# Reading the interface between a minibinder and a DUF1579 protein

The target, a bacterial DUF1579 domain-containing protein: MSTHARFGFRAAVCFLVLGGLMPSWAQSAPCDQPEARQFDFWAGKWDVYEKGEQVGFNHISIIQGGCTLLEEYHGVKGPFEGKSFNYYDPSDTSWHQVWVDNSGTRLHLVGGFDGERMVMSGSRLSKGAAVIDRIAWTPHPDGTVRQVWDYSRDEGKTFTIVFDGLYRPHPDGSD

The starting binder, 69 residues long: MKFDFADFGFLDEDLLRKLREYIDEGDEEAAIRYFERYVDDADDGDERLERAFRRFRLSLRWYFRRLRR

Backbone model:
Amino acid sequence: MSTHARFGFRAAVCFLVLGGLMPSWAQSAPCDQPEARQFDFWAGKWDVYEKGEQVGFNHISIIQGGCTLLEEYHGVKGPFEGKSFNYYDPSDTSWHQVWVDNSGTRLHLVGGFDGERMVMSGSRLSKGAAVIDRIAWTPHPDGTVRQVWDYSRDEGKTFTIVFDGLYRPHPDGSD
Amino acid sequence: MKFDFADFGFLDEDLLRKLREYIDEGDEEAAIRYFERYVDDADDGDERLERAFRRFRLSLRWYFRRLRR
């Protein structure tokens, strides 16, 4: 073998092949990003209070392998109930909520966690005018969560509170 | 039995008094129309009142449906 044996650095082609290709099994599992855990503080069974009076029950469960928080809300004594799906979407690096209820309210909110609270907002039409809904969830060290829903009719310049609630962990009775 | 106003305690007391009067008279439609007009006469875009009206209508229809039994 004459001069071709000294070009054994053609084995460097093997390094390019190995270094240039990632096997599909090296990809991370779905919904395992740290951001997907940012709303976990809201998971649980809650008694929901407004100005010291209980207004509802809310059960938030982590489902679909951690990809989704399912909210199931029921008013204390009436027929009102609503549900939401909540998820982090890495394709837009945002959190999303879709809320629907039996009074006919529909919300689609987008936002994220700012290091202290989850904040989401969305636009809708109300009697032909644009309204921005905004909801903020703040975890407290004592295990409570504060949820504030406000809205703007002036493109986010001022906001008016619709709901200001305190979530208190529901006492799970033992059998 | 009585209609439960627990979810509506933030509403104006005169509104609540009037709604109670219509409900005590058994006039479901008058209560709904009164609250609807109150919302329409208020500042356009009062979303708390709009939400309260939708929830009130739901609860009131449920209440009267049960009373007919």

The site spans target strands carrying Thr105, Arg124, Trp149, Tyr151 and Val162, and loops carrying Pro79, Phe80, Lys127 and Arg153. The binder meets it mainly with helix 3 and the preceding loop.

All structures and outcomes here are computed predictions, not measurements. Each trial makes replacements in the binder and is compared with the parent, the best design so far.

## 1. R51L+L60V

In helix 3, Arg51 rests against target Trp149, while Leu60 has no lasting target contact. How does R51L+L60V affect binding?

Predicted binding improves, and the variant becomes the parent. Leu51 nestles against target Thr105, Trp149 and Val162, and binder Glu47 gains a salt bridge to target Arg153. Val60 makes no steady contact, so leucine's fit to this largely nonpolar patch is the likelier cause, though neither replacement is tested alone.

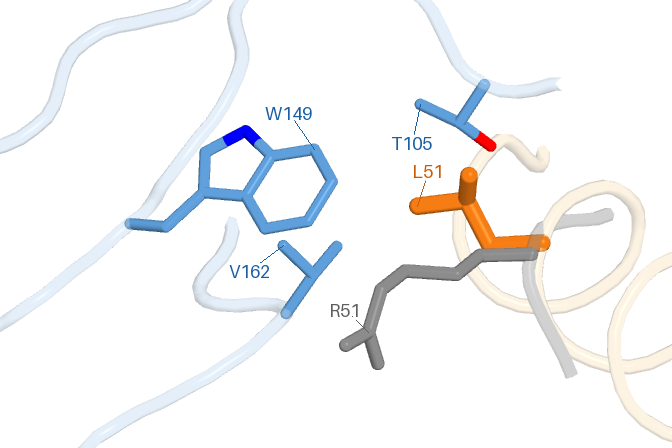
R51L, with the old side chain gray, the new one orange, and target Thr105, Trp149 and Val162 blue. The close-ups each come from a single predicted structure, whose polar contacts are dashed; the text counts only contacts that most of the models share.

## 2. E50V

In the parent, Glu50 of helix 3 only grazes target Lys127. Would E50V make a poorer binder?

No, the model predicts a better one, and E50V is carried forward. Val50 packs against that lysine, probably using the hydrocarbon stretch of its side chain, which offers a nonpolar surface despite the charged tip.

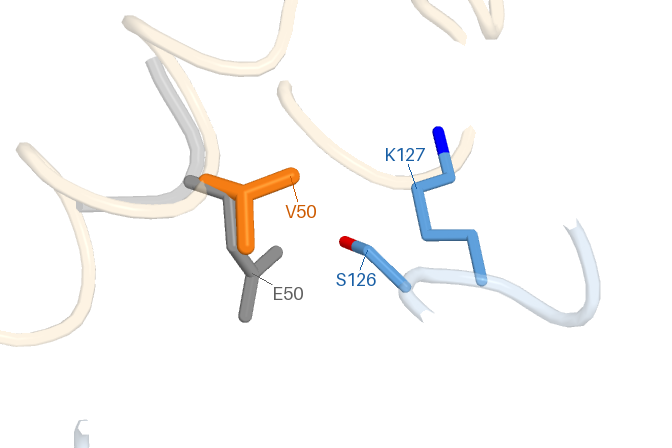
E50V beside target Ser126 and Lys127.

## 3. D46Q+L51K

Loop residue Asp46 brushes target Tyr151, and Leu51 sits against target Thr105, Trp149 and Val162. What is the consequence of D46Q+L51K?

Predicted binding is greatly reduced, and the parent stays. The variant cannot be placed reliably, so its contacts are unknown. A charge on leucine's nonpolar patch is a plausible cause, but D46Q may contribute.

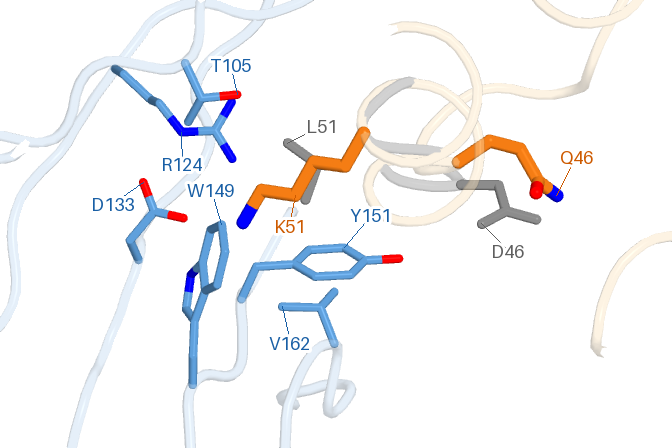
D46Q+L51K laid onto the parent's pose, with target Thr105, Arg124, Asp133, Trp149, Tyr151 and Val162.

## 4. A30G+A42D+W62Y

Ala30 in helix 2 and Ala42 in the following loop lack steady target contacts, while Trp62 in helix 3 lies against target Pro79. Does A30G+A42D+W62Y tighten or loosen the modelled complex?

It tightens it, and this variant becomes the parent. Tyr62 keeps the proline contact and Asp42 forms a backbone hydrogen bond with target Lys127, although binder Asp44 loses one with target Arg153. The new loop contact may help, but the replacements' effects cannot be separated.

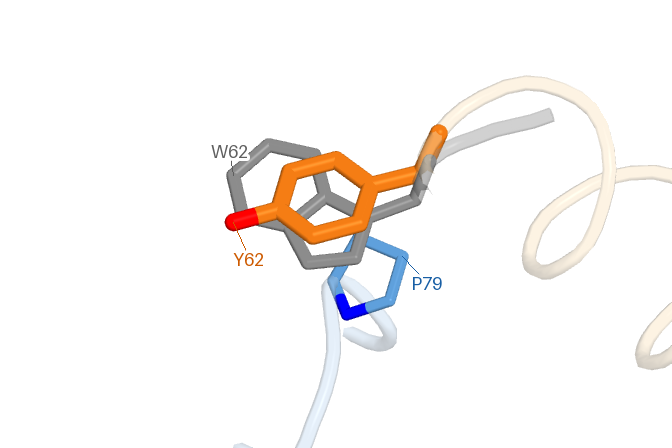
W62Y beside target Pro79.

## 5. K18E+Y22L+D43E

Lys18 and Tyr22 in helix 1 and loop residue Asp43 have no regular partner on the target. Would K18E+Y22L+D43E disrupt binding?

No, predicted binding looks undisturbed, and the parent is retained. The new residues find no partners either, which probably explains why the altered charge matters little.

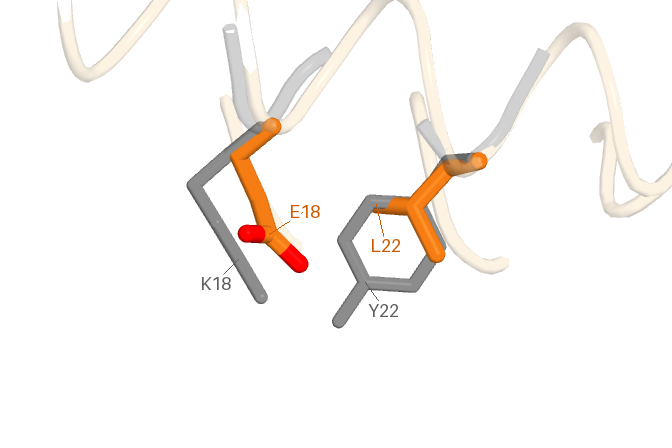
K18E and Y22L, with no target residue near enough to draw.

## 6. L58I

Leu58 in helix 3 fits against target Pro79, Phe80, Asn102 and Ser103. Is L58I a gain-of-affinity replacement?

No, predicted affinity is about the same, so the parent stays. Ile58 reaches the same residues, suggesting that these loops accept either branching pattern in a nonpolar side chain of this size.

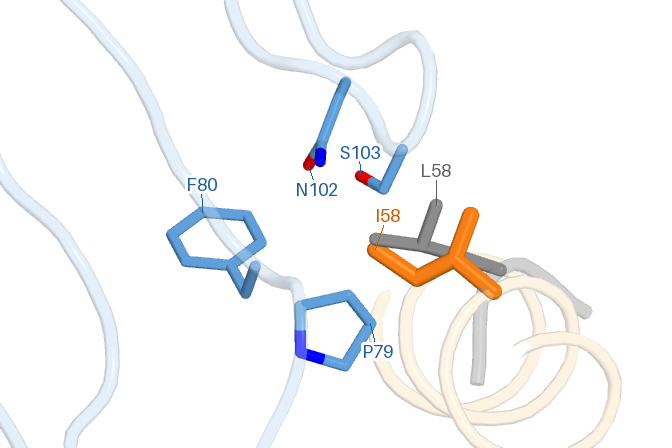
L58I among target Pro79, Phe80, Asn102 and Ser103.

## 7. A6S+R17E+K18E

Ala6 lies in a loop and Arg17 and Lys18 in helix 1, all without lasting target contact. What is the binding outcome of A6S+R17E+K18E?

Computed binding is essentially unchanged, and the replacements are dropped. None engages the target, so the charge reversals probably fall too far from the site to matter.

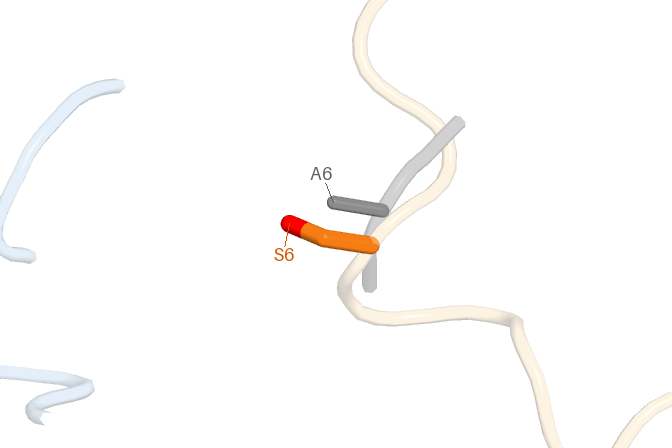
A6S, with no target residue close enough to show.

## 8. D12P+R17E

Neither loop residue Asp12 nor Arg17 in helix 1 holds a target contact. Suppose D12P+R17E were present: would binding be poorer?

No, it is predicted to be about as good, and the parent stays. Both new residues remain outside the interface, and the loop apparently tolerates proline's restricted backbone.

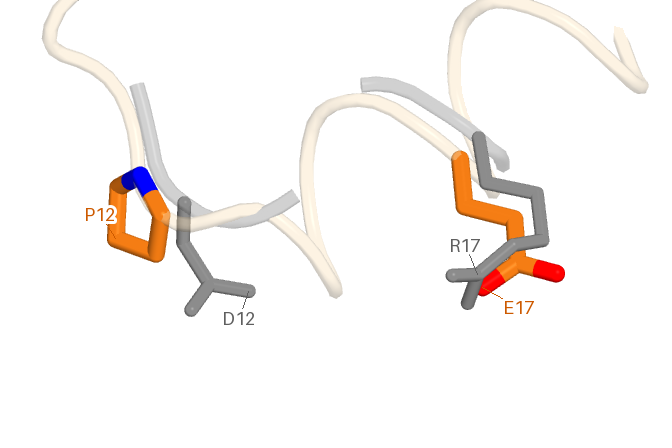
D12P and R17E, with no target residue in drawing range.

## 9. D40V+R48Y+L51E

Asp40 in helix 2 grazes target Lys127. In helix 3, Arg48 leans on target Thr160, and Leu51 covers target Thr105, Trp149 and Val162. What does D40V+R48Y+L51E do to binding?

It sharply reduces predicted binding and is discarded. Val40 still grazes the lysine, and Tyr48 meets target Val162. Glu51 hydrogen-bonds to target Thr105 and still touches Trp149, but loses Val162.

Binder Val39 and Asp42 lose backbone hydrogen bonds to target Lys127, and target Tyr151 trades its bond with binder Asp46 for a backbone bond with Gly45. The cost of stripping water from Glu51's carboxylate is a likely contributor, though it is not isolated here.

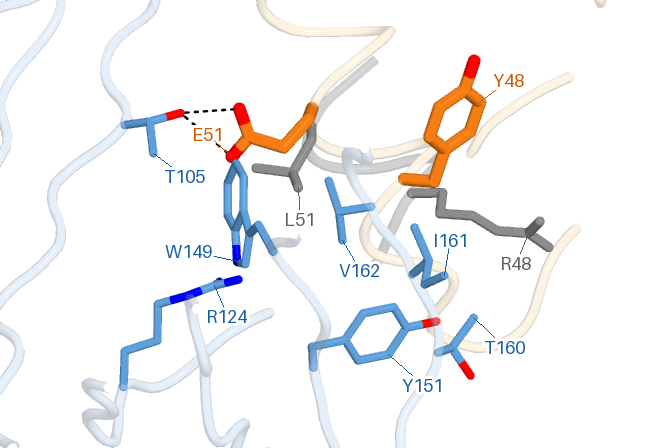
L51E and R48Y with target Thr105, Arg124, Trp149, Tyr151, Thr160, Ile161 and Val162.

## 10. D46R+R57H+Y62S

In this parent, loop residue Asp46 hydrogen-bonds to target Tyr151. In helix 3, Arg57 skims target Ser103 and Tyr62 rests on target Pro79. Does D46R+R57H+Y62S tighten or loosen the complex?

It loosens the modelled complex greatly, so the parent stays. Arg46 hardly reaches the target tyrosine, His57 has no steady contact, and binder Arg48 leaves target Thr160. Ser62 still touches the proline. The lost hydrogen bond, the missing ring at 62, or both may be responsible.

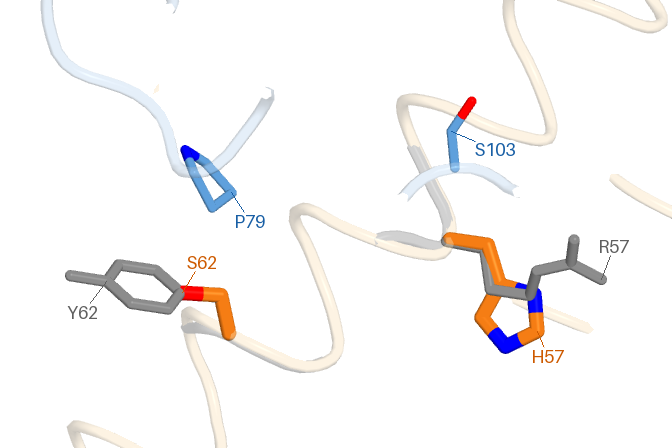
Y62S and R57H beside target Pro79 and Ser103.

## 11. E47Q+R54Y+L58I

In helix 3, Glu47 forms salt bridges with target Arg124 and Arg153, and also contacts Ser126, Val131 and Tyr151. Binder Arg54 hydrogen-bonds to target Thr105 and touches Ser103, close to the like-charged Arg124. Binder Leu58 meets the target loops around Phe80 and Asn102. Would E47Q+R54Y+L58I disrupt binding?

Yes, predicted binding is weaker, and the parent is kept. Gln47 hydrogen-bonds to target Arg124 and Ser126 but cannot form salt bridges. Tyr54 keeps the serine contact and loses the threonine bond. Binder Gly45, Asp46 and Arg48 also lose contacts, while Asp44 regains its backbone bond to target Arg153.

Ile58 packs as before and is neutral alone, so the lost polar interactions at 47 or 54 are the likelier cause.

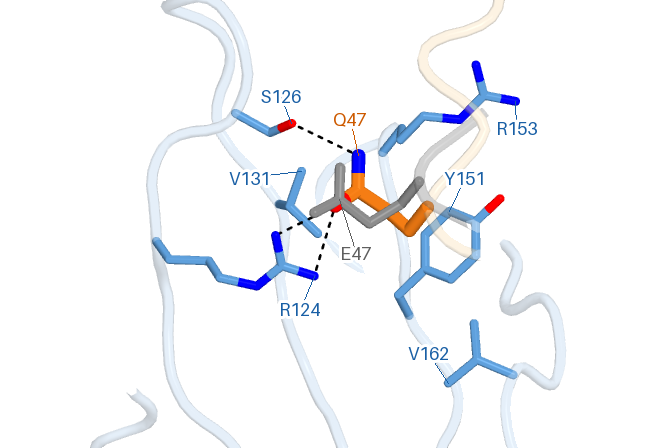
E47Q with target Arg124, Ser126, Val131, Tyr151, Arg153 and Val162.

## 12. Y22L

Tyr22 in helix 1 makes no sustained contact with the target. Does Y22L raise affinity?

No, computed affinity hardly moves, and the parent stays. Leu22 is equally uninvolved, in keeping with trial 5.

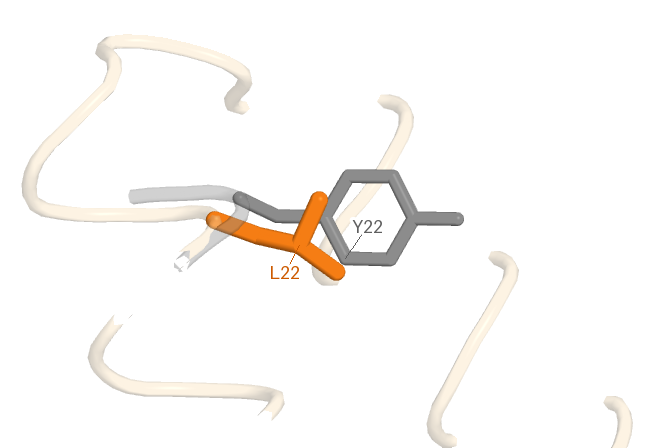
Y22L, with no target residue near enough to appear.

## 13. D40E+L51F+Y62H

Asp40 in helix 2 brushes target Lys127. In helix 3, Leu51 contacts target Thr105, Trp149 and Val162, and Tyr62 contacts target Pro79. How does binding fare with D40E+L51F+Y62H?

It is predicted to be roughly unchanged, and the parent is retained. Each new residue keeps its predecessor's partners, suggesting that phenylalanine suits the nonpolar patch and histidine's ring suits the proline.

Offsetting effects remain possible. Binder Gly45 and Val50 lose their contacts with target Arg153 and Lys127, while binder Arg54 no longer sits close to the repelling target Arg124.

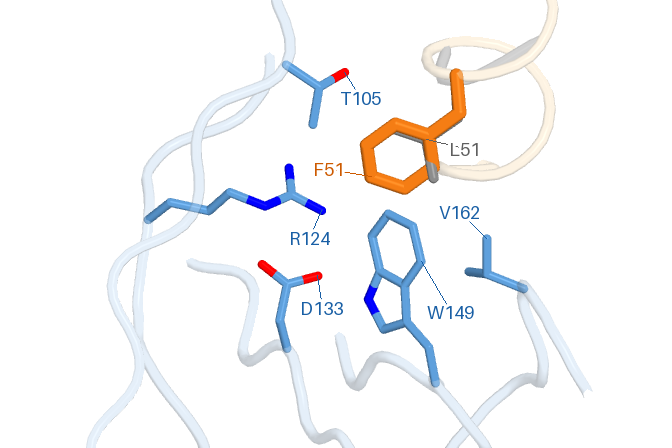
L51F with target Thr105, Arg124, Asp133, Trp149 and Val162.

## 14. R37K

Arg37 in helix 2 has no steady partner on the target. Would R37K make a poorer binder?

No, the model rates it about as good, and the parent stays. Lys37 preserves the charge and likewise has no partner, so the interface probably feels little difference.

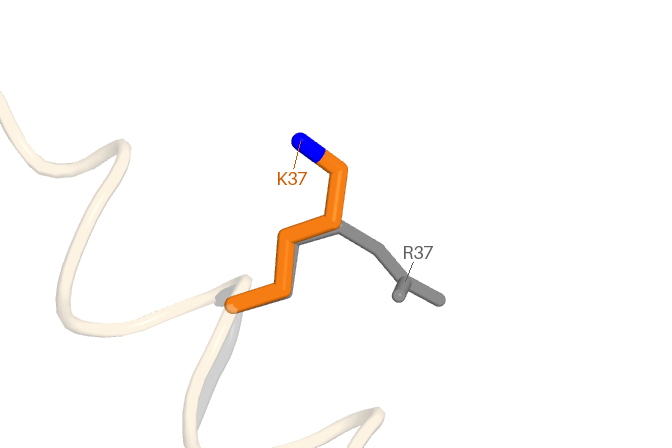
R37K, with no target residue close enough to draw.

## 15. L51S

Leu51 in helix 3 lies across target Thr105, Trp149 and Val162. What is the binding consequence of L51S?

Predicted binding falls steeply, and leucine stays. Ser51 holds no target contact, and binder Asp46, Arg48 and Val50 lose their respective contacts with target Tyr151, Thr160 and Lys127. This trial isolates position 51: serine seems too small and polar to cover the patch, and that packing may also steady neighbouring contacts.

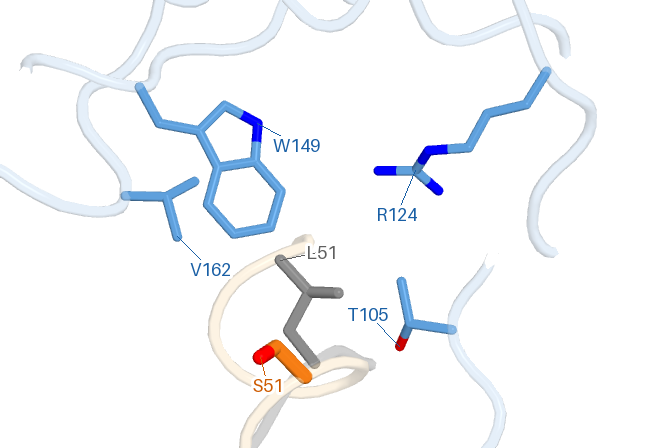
L51S with target Thr105, Arg124, Trp149 and Val162.

## 16. R17E

Arg17 in helix 1 lies outside the interface. Does R17E tighten or loosen the complex?

Neither; the modelled complex is about as tight as before, and the parent stays. Glu17 also lacks target contacts, which fits the neutral results of trials 7 and 8.

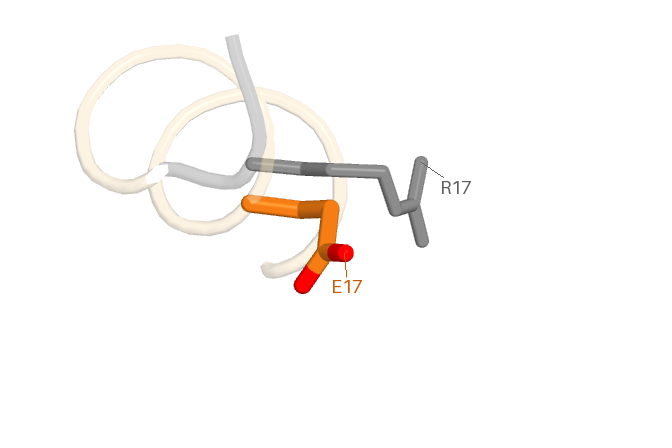
R17E, with no target residue near enough to show.

## 17. D46L+E47L+R55I

Loop residue Asp46 hydrogen-bonds to target Tyr151. In helix 3, Glu47 pairs with target Arg124 and Arg153, and Arg55 lies against target Phe80. Would D46L+E47L+R55I disrupt binding?

Yes, predicted binding is severely disrupted, and the parent is kept. The binder shifts on the target. Leu46 packs against the tyrosine and Ile55 against the phenylalanine, while Leu47 meets target Leu107, Arg124, Asp133 and Trp149.

Binder Arg48 leaves target Thr160 for Trp149 and a salt bridge with the target's Glu50, and backbone bonds to target Lys127 and Arg153 are lost. The new contacts apparently cannot replace the polar network around 46 and 47, though each replacement's share is unknown.

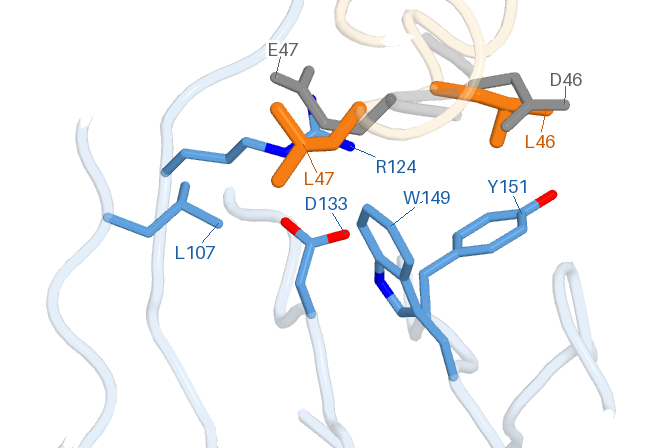
E47L and D46L, with the parent laid onto the new pose beside target Leu107, Arg124, Asp133, Trp149 and Tyr151.

## The resulting design

The best design comes from trial 4 and carries A30G+A42D+E50V+R51L+L60V+W62Y. It is predicted to bind far better than the start, with a confidently modelled interface.

Its sequence: MKFDFADFGFLDEDLLRKLREYIDEGDEEGAIRYFERYVDDDDDGDERLVLAFRRFRLSVRYYFRRLRR

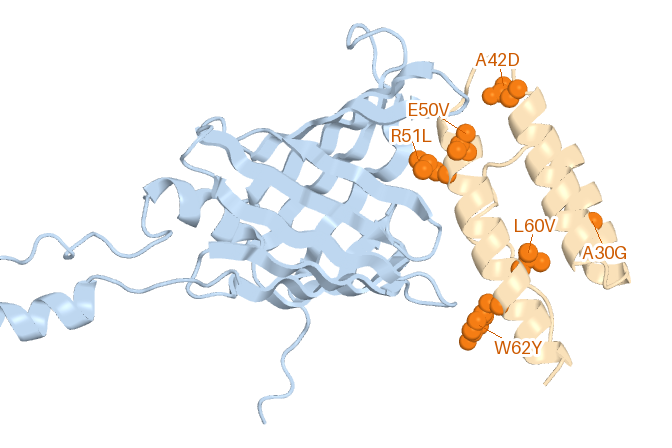
The whole final complex, with the target pale blue, the binder pale orange, and side chains that differ from the start as orange spheres.

## What this target wants from a binder

The predictions most clearly favor a sizeable nonpolar side chain at binder position 51, against target Thr105, Trp149 and Val162. Leucine serves, and phenylalanine appears tolerated. They also favor valine over glutamate at 50, beside target Lys127. Further along helix 3, leucine or isoleucine suits 58, and a ring at 62 seems to suit target Pro79.

The favored designs keep polar contacts beside this packing: Glu47 with target Arg124 and Arg153, Asp46 with target Tyr151, and Arg54 with target Thr105. Evidence for these positions, as for 62, comes only from combined replacements.

The predictions argue against serine at 51 and, less directly, against a charge there or removing the acids at 46 and 47. The replacements tried in helix 1 and other positions near the binder's N-terminus offer no predicted gain.